User: A tyrosine sits in a strand at the middle of this site on peptide methionine sulfoxide reductase from Actinomycetes. How does a 69-residue minibinder meet it?

Target: MGVRSASLSALVERIPEGWTRAIYNGRTYGLARTTRADGKSTTIFAEELGGTDLISANVYLTVAAEHLRACEMPAAKVLAFLRAWTPA

Starting binder: MTALEIVRETMEKYKKIVVEKLGFKVKFSYEDEFSPDDVVGYIAFEKPKGRITVNVYALDGELYVDIAQ

Co-folded model of the target and the binder:
């Protein structure tokens, strides 16, 4: 069953502000959301606990558009994480 | 000044301070102009131990600068 079209804002809304523990691909991450610029910018950082995997990105929500900018990694890697992580 | 010019000037100002005064190196940076009024910039700085990030946002007619470790 194919599904999609969760917006960037919807994906960000799943993440509690501050730090939380997340499960992704059977591994545990520390996942952090920091909201800035009166909600117009969100920094997302996840670090695999006991491993080396990282997710790093900024999400910008303006009146005109939603934009994802991955930091030193493909945007697809970030999106896969954002779509699939679950609370630990 | 345009939003793009403001963001670029601000990023260069912080880049000089963080590199020249604090001894970090630029690890990664970008700037994006989503529209003439919506421009963002990001710089990640590193030392062997320690990290600084600088975010500059010119969005919806407002300017924000965030510095974090």
């Amino acid at each position: 069953m194919g599904v999609r079209s969760a917006s960037l804002s919807a994906l960000v809304e799943r993440i509690p502000e501050g730090w939380t523990r997340a499960i992704y691909n059977g591994r545990t991450y520390g996942l952090a959301r920091t909201t800035r610029a009166d909600g117009k910018s969100t920094t997302i950082f996840a670090e695999e606990l006991g491993g080396t995997d990282l997710i790093s990105a900024n999400v910008y929500l303006t009146v005109a558009a939603e934009h994802l900018r991955a930091c030193e990694m493909p945007a697809a890697k970030v999106l896969a994480f954002l779509r699939a992580w679950t609370p630990a | 000044m345009t939003a793009l010019e403001i963001v670029r000037e601000t990023m260069e100002k912080y880049k000089k301070i963080v590199v020249e005064k604090l001894g970090f190196k630029v690890k990664f940076s970008y700037e994006d102009e989503f529209s003439p009024d919506d421009v963002v910039g990001y710089i990640a700085f590193e030392k062997p131990k320690g990290r600084i990030t600088v975010n500059v946002y010119a969005l919806d007619g407002e300017l924000y600068v965030d510095i974090a470790q």

Advisor: That tyrosine is target Y60, and binder Y30, F34, V40 and Y57 gather around it. Nearby, binder K27, D32 and D60 form salt bridges with target E72, R69 and K40, respectively. Every structure and outcome here is a prediction, with no measured affinity behind it. Each round mutates the baseline, the best binder so far, beginning with this one.

User: Does F34N+Y42F+D60S reduce predicted affinity?

Advisor: Yes, it seems to fall sharply. The binder gives up F34's ring against target Y60 and H67, the hydroxyl of Y42 near target C71, and D60's charge beside target K40. No reliable pose emerges, and the three effects can't be separated.

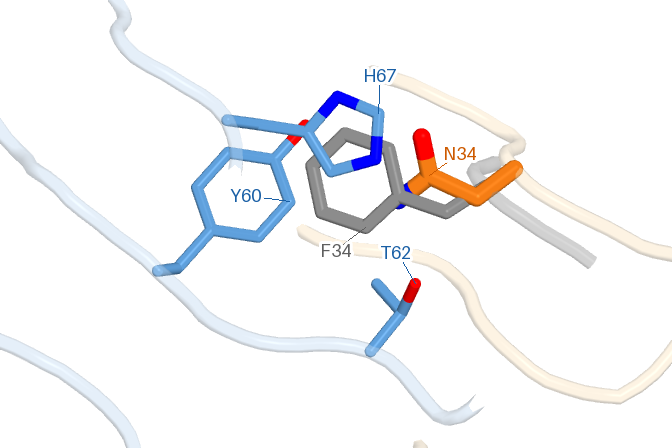
F34N beside target Y60, T62 and H67, with the old side chain gray, the new one orange and target residues blue. Throughout, dashed lines are the polar contacts of just the one model drawn; only those that persist from model to model count as bonds in the text.

User: What's the predicted binding outcome of F34T+V40M+D60T?

Advisor: A large reduction, with no trustworthy pose. Threonine replaces neither the binder's broad ring at 34 nor its charge at 60, and methionine may crowd target Y60 where the compact valine fits.

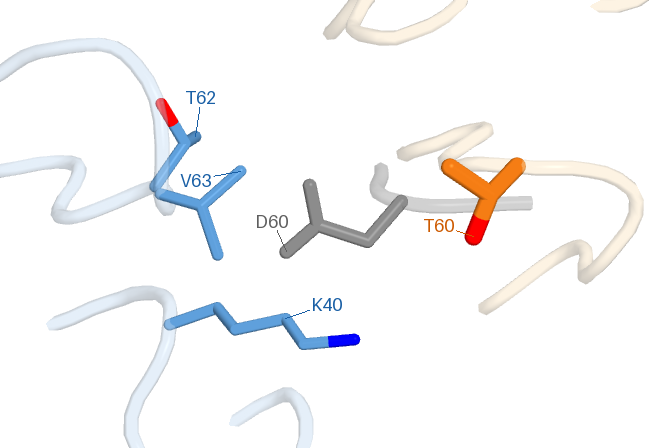
D60T, laid onto the baseline pose, near target K40, T62 and V63.

User: Is predicted binding increased, decreased or unchanged by F28L+D32N+L59I?

Advisor: Greatly decreased, and the binder's placement becomes uncertain. Neutral asparagine cannot keep the salt bridge to target R69. The other mutations reshape side chains that lie against target C71 and E72 (binder F28) and target K40 (binder L59).

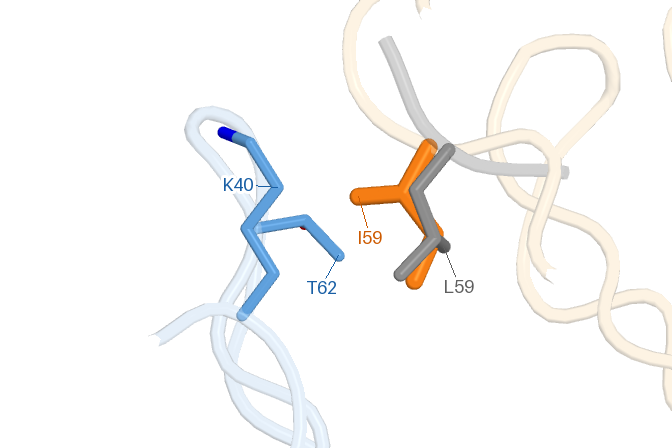
L59I near target K40 and T62.

User: What does Y30Q+Y64V+D66Q do to predicted affinity?

Advisor: Reduces it. Binder Y30 hydrogen-bonds to target N58 and Y60, whereas glutamine only grazes target R69 and A70. Valine loses binder Y64's hold on target A37 and D38. Binder Q66 gains a hydrogen bond to target R36, apparently too little to offset losing two rings.

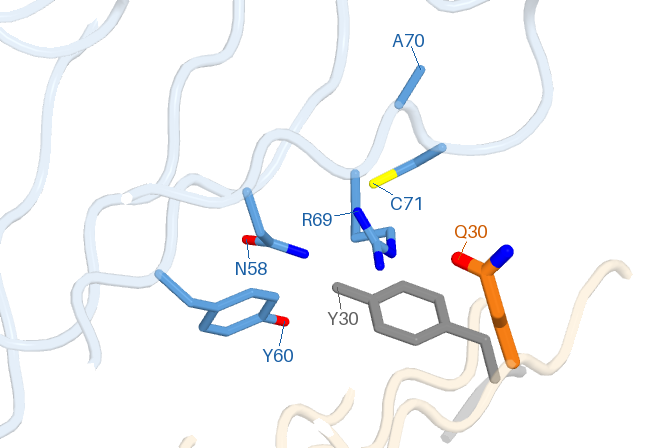
Y30Q among target N58, Y60, R69 and A70.

User: How does D32E+F34T+E62D affect modelled binding strength?

Advisor: It drops steeply, leaving no dependable pose. Both acid swaps preserve charge but change reach: longer toward target R69 at binder 32, shorter near the like-charged target D38 at binder 62. Losing binder F34's ring is a recurring suspect, though never tested alone.

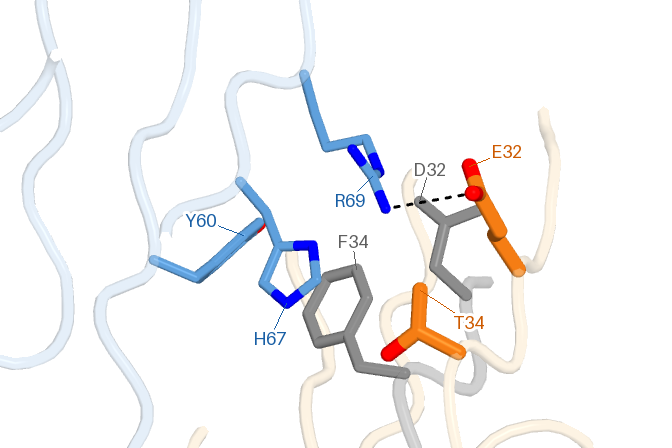
F34T+D32E near target Y60, H67 and R69.

User: Does Y30F+Y64M+D66Y weaken predicted binding?

Advisor: Yes, severely, and no clear pose remains. The binder loses the hydroxyls that can bond to target N58 and Y60 from position 30 and to target D38 from 64. A bulky ring also replaces the acid beside target R36.

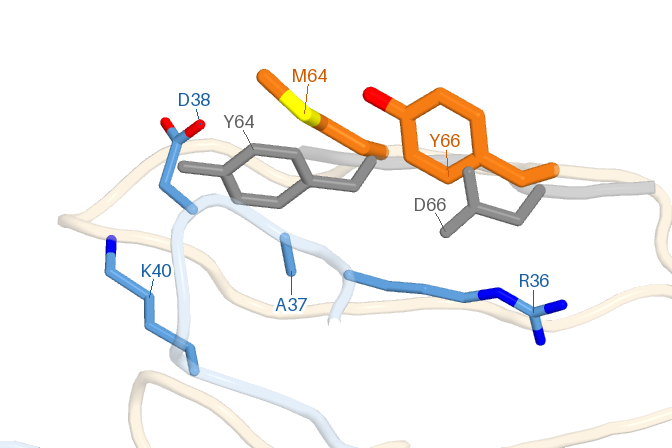
D66Y+Y64M, laid onto the baseline pose, near target R36, A37, D38 and K40.

User: What outcome is expected from F34Y+N55Q+Y64F?

Advisor: A reduction. Binder Y34 keeps the packing on target Y60 and H67, and Q55 just brushes target N58 and Y60. Binder F64 still covers target A37 and D38 and reaches K40, but cannot hydrogen-bond. Farther off, binder K27 and F28 let go of target E72, which may contribute.

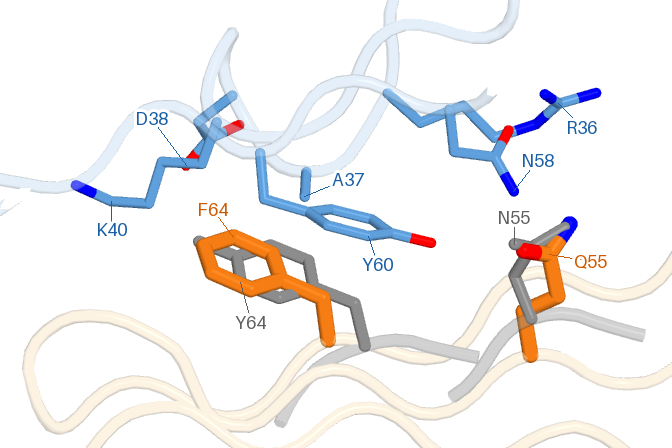
Y64F+N55Q with target A37, D38, K40, N58 and Y60.

User: How would you classify the predicted effect of F28D+Y30F+Y64K on binding?

Advisor: Decreased. Binder K64 makes a salt bridge with target D38, but D28 and F30 have no lasting contacts, and K27's bridge to target E72 disappears. An acid at binder 28 may be repelled by that glutamate, while phenylalanine lacks Y30's hydrogen-bonding tip.

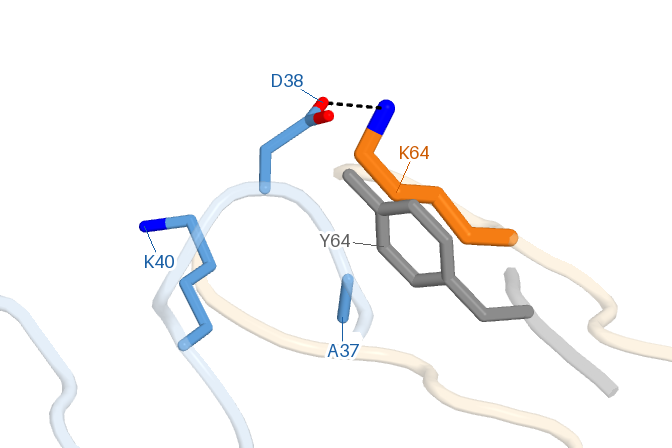
Y64K beside target A37, D38 and K40.

User: What does F28L+E31S+F34W do to computed affinity?

Advisor: Lowers it. Binder W34 still rests on target Y60 and H67, and S31, like the glutamate, hardly meets target R69. But the pose shifts: binder L28 leaves target C71 and E72, K27 loses its bridge, and Y30 its hydrogen bonds. The larger ring might force that shift.

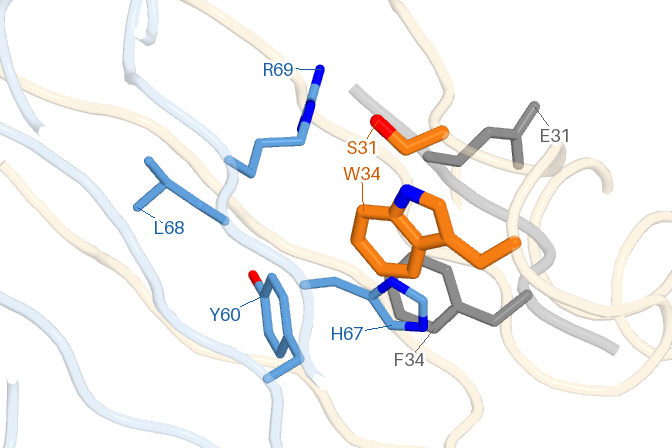
F34W+E31S near target Y60, H67 and R69.

User: What is the impact of F28M+F34K+V40Y on predicted binding strength?

Advisor: It falls a long way, with no credible pose. Flexible methionine replaces the ring by target C71. Lysine at binder 34 brings positive charge near target H67 and R69, and tyrosine at binder 40 may be too large beside target Y60.

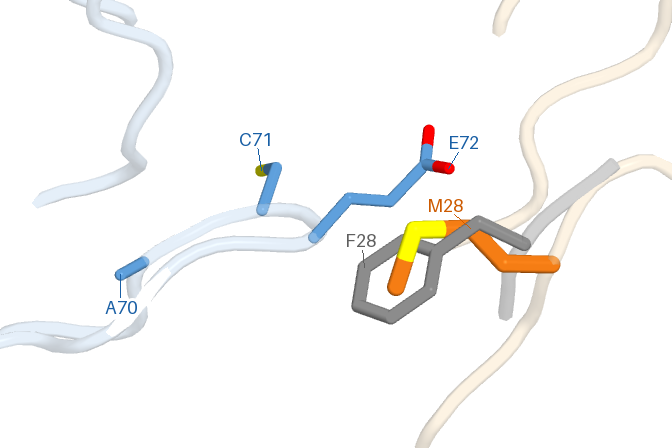
F28M, laid onto the baseline pose, near target A70, C71 and E72.

User: Does F28S+Y42F+A44V reduce predicted affinity?

Advisor: No, affinity seems to increase, and this becomes the baseline. The contacts don't explain why. Binder F34 adds packing on target R69, but positions 28 and 42 leave target C71, V44 stays off the interface, and K27's bridge and Y30's hydrogen bonds vanish. Valine suits strands and might steady the binder's sheet.

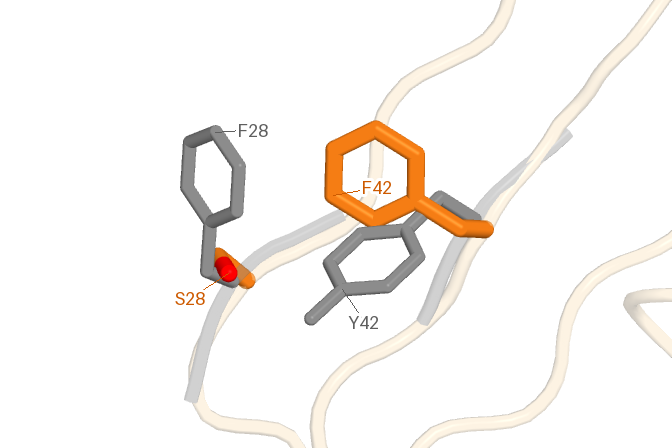
F28S+Y42F, with the old binder laid onto the new pose and no target residue close enough to draw.

User: What's the modelled binding outcome of F34G+D38S+V40I?

Advisor: A large reduction, without a convincing pose. Glycine removes the whole side chain that spans target Y60, H67 and R69, and may loosen the binder's strand. The other mutations alter residues touching target T62 and Y60.

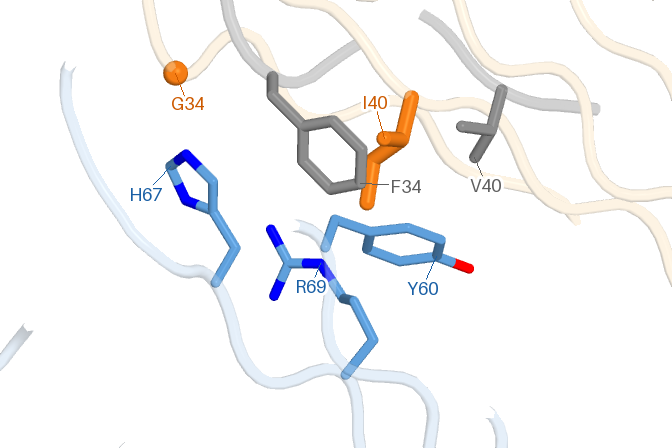
F34G+V40I near target Y60, H67 and R69.

User: Does predicted binding rise, fall or hold with D32S+Y57F+D60R?

Advisor: It falls heavily. Binder S32 keeps only a hydrogen bond and packing where there was a salt bridge to target R69, and F57 loses touch with target R36. Binder R60 turns an attraction to target K40 into a meeting of like charges. Losing both bridges plausibly explains much of it.

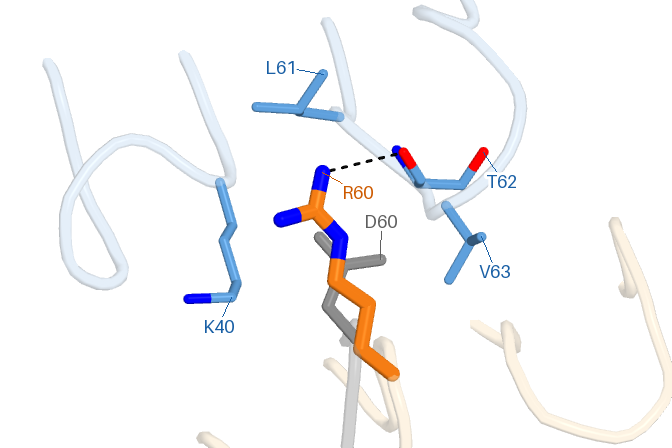
D60R beside target K40, T62 and V63.

User: What does F34Q+V40Y+D60L do to expected affinity?

Advisor: Cuts it drastically, and the pose is unresolved. Around target Y60, the binder trades a ring for a polar chain and a small residue for a bulky one. Leucine also cannot pair with the charge of target K40.

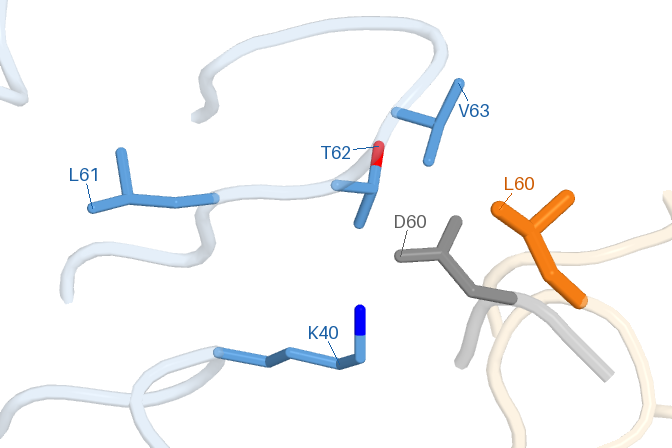
D60L, laid onto the baseline pose, near target K40, T62 and V63.

User: How does predicted binding strength respond to G41I+E46V+N55D?

Advisor: It increases, and all three carry forward into the baseline. Binder N55 only skims target R36, whereas D55 packs against target Y60 and hydrogen-bonds to it, a natural role for a carboxylate beside a tyrosine. Binder K27 regains its bridge to target E72. Binder I41 and V46 make no stable target contact but may firm up their strand, so the credit can't be assigned.

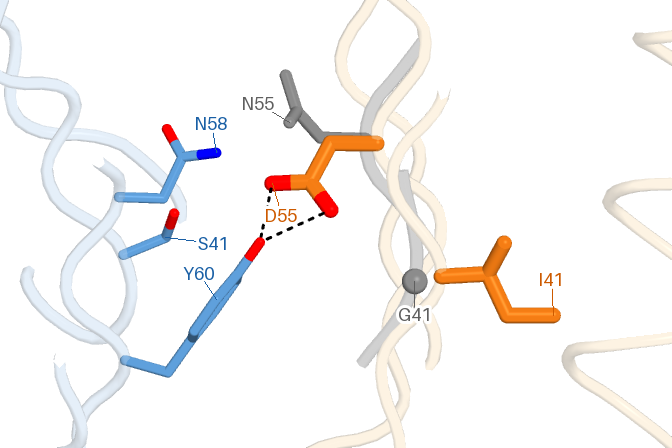
N55D+G41I, with the old binder laid onto the new pose, near target S41, N58 and Y60.

User: Does A3F+T10I+V54I lower predicted affinity?

Advisor: No, it seems steady, and the baseline stays. Binder positions 3 and 10 in the helix and 54 in the third strand have no persistent target contact before or after. Contacts shuffle around target T62 and V63 to no clear benefit.

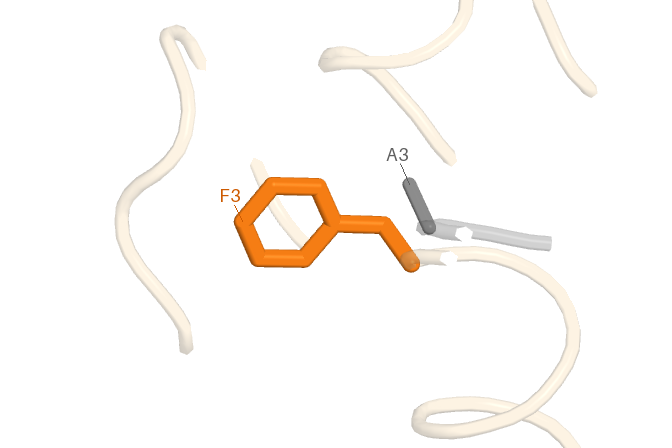
A3F, with no target residue close enough to draw.

User: What's the computed binding outcome of D32L+F42Q+Y64W?

Advisor: A reduction. Binder L32 still leans on target R69 but cannot form the salt bridge. Binder F42 packs on target N58 and C71 in this baseline, while glutamine scarcely reaches N58. Binder W64 adds contact with target D38, but K27 and S28 release target E72.

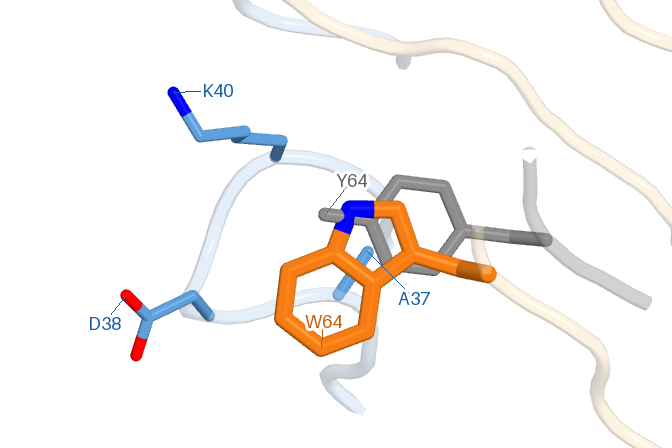
Y64W beside target A37, D38 and K40.

User: Is predicted binding increased, decreased or unchanged by K27Y+Y30M+F42L?

Advisor: Greatly decreased. Binder Y27 lacks the charge to bridge to target E72. Binder M30 retains packing on target R69 but loses the baseline's hydrogen bonds to target N58 and Y60, and L42 only grazes those two. The smaller coverage of this patch probably adds to the cost.

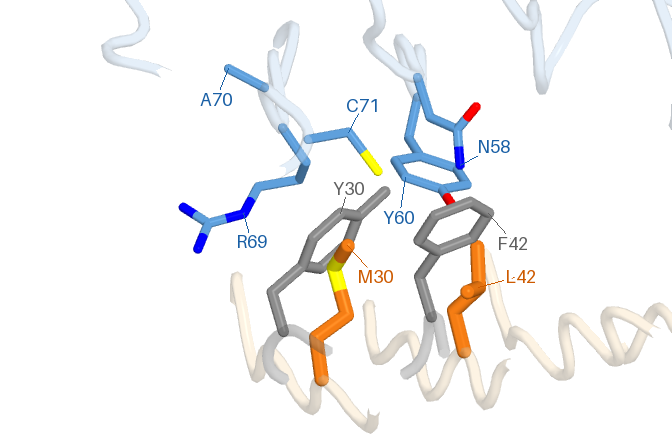
Y30M+F42L near target N58, Y60, R69 and C71.

User: Which design comes out best overall?

Advisor: The one combining F28S+Y42F+A44V with G41I+E46V+N55D. It is predicted to bind far better than the start, with a confidently modelled interface in which binder S28 also hydrogen-bonds to target E72.

Final binder: MTALEIVRETMEKYKKIVVEKLGFKVKSSYEDEFSPDDVVIFIVFVKPKGRITVDVYALDGELYVDIAQ

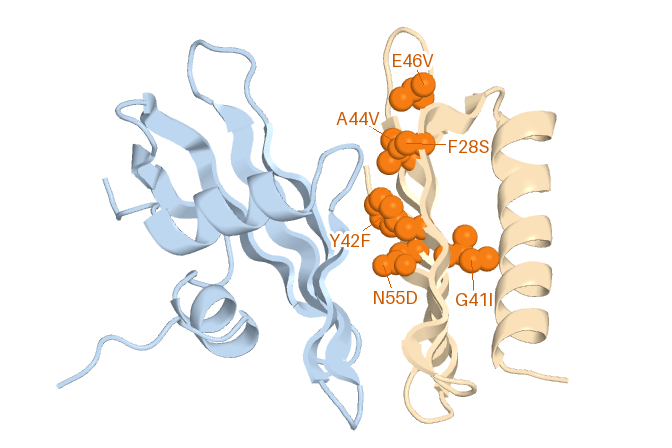
The final complex, with the target pale blue, the binder pale orange and side chains differing from the start as orange spheres.

User: What does this target want from a binder?

Advisor: The predictions favor enclosing target Y60, with binder Y30 and D55 supplying hydrogen bonds and F34, a compact V40, Y57 and L59 supplying packing. Binder F42 covers target N58 and C71, and Y64 rests on target A37.

Around that core, they favor complementary charges: lysine at binder 27 for target E72, and aspartate at 32 for target R69. Aspartate at binder 60 is also worth keeping, since every variant replacing it fares far worse, although it has no steady contact in the final model. A small serine suffices at binder 28, and strand-friendly residues at 41, 44 and 46 accompany the gains.

The predictions discourage replacing binder Y30 or F34, especially with nonaromatic residues at 34, enlarging V40, or putting positive charge at binder 60 beside target K40. Because the mutations always come in groups, each preference remains an inference.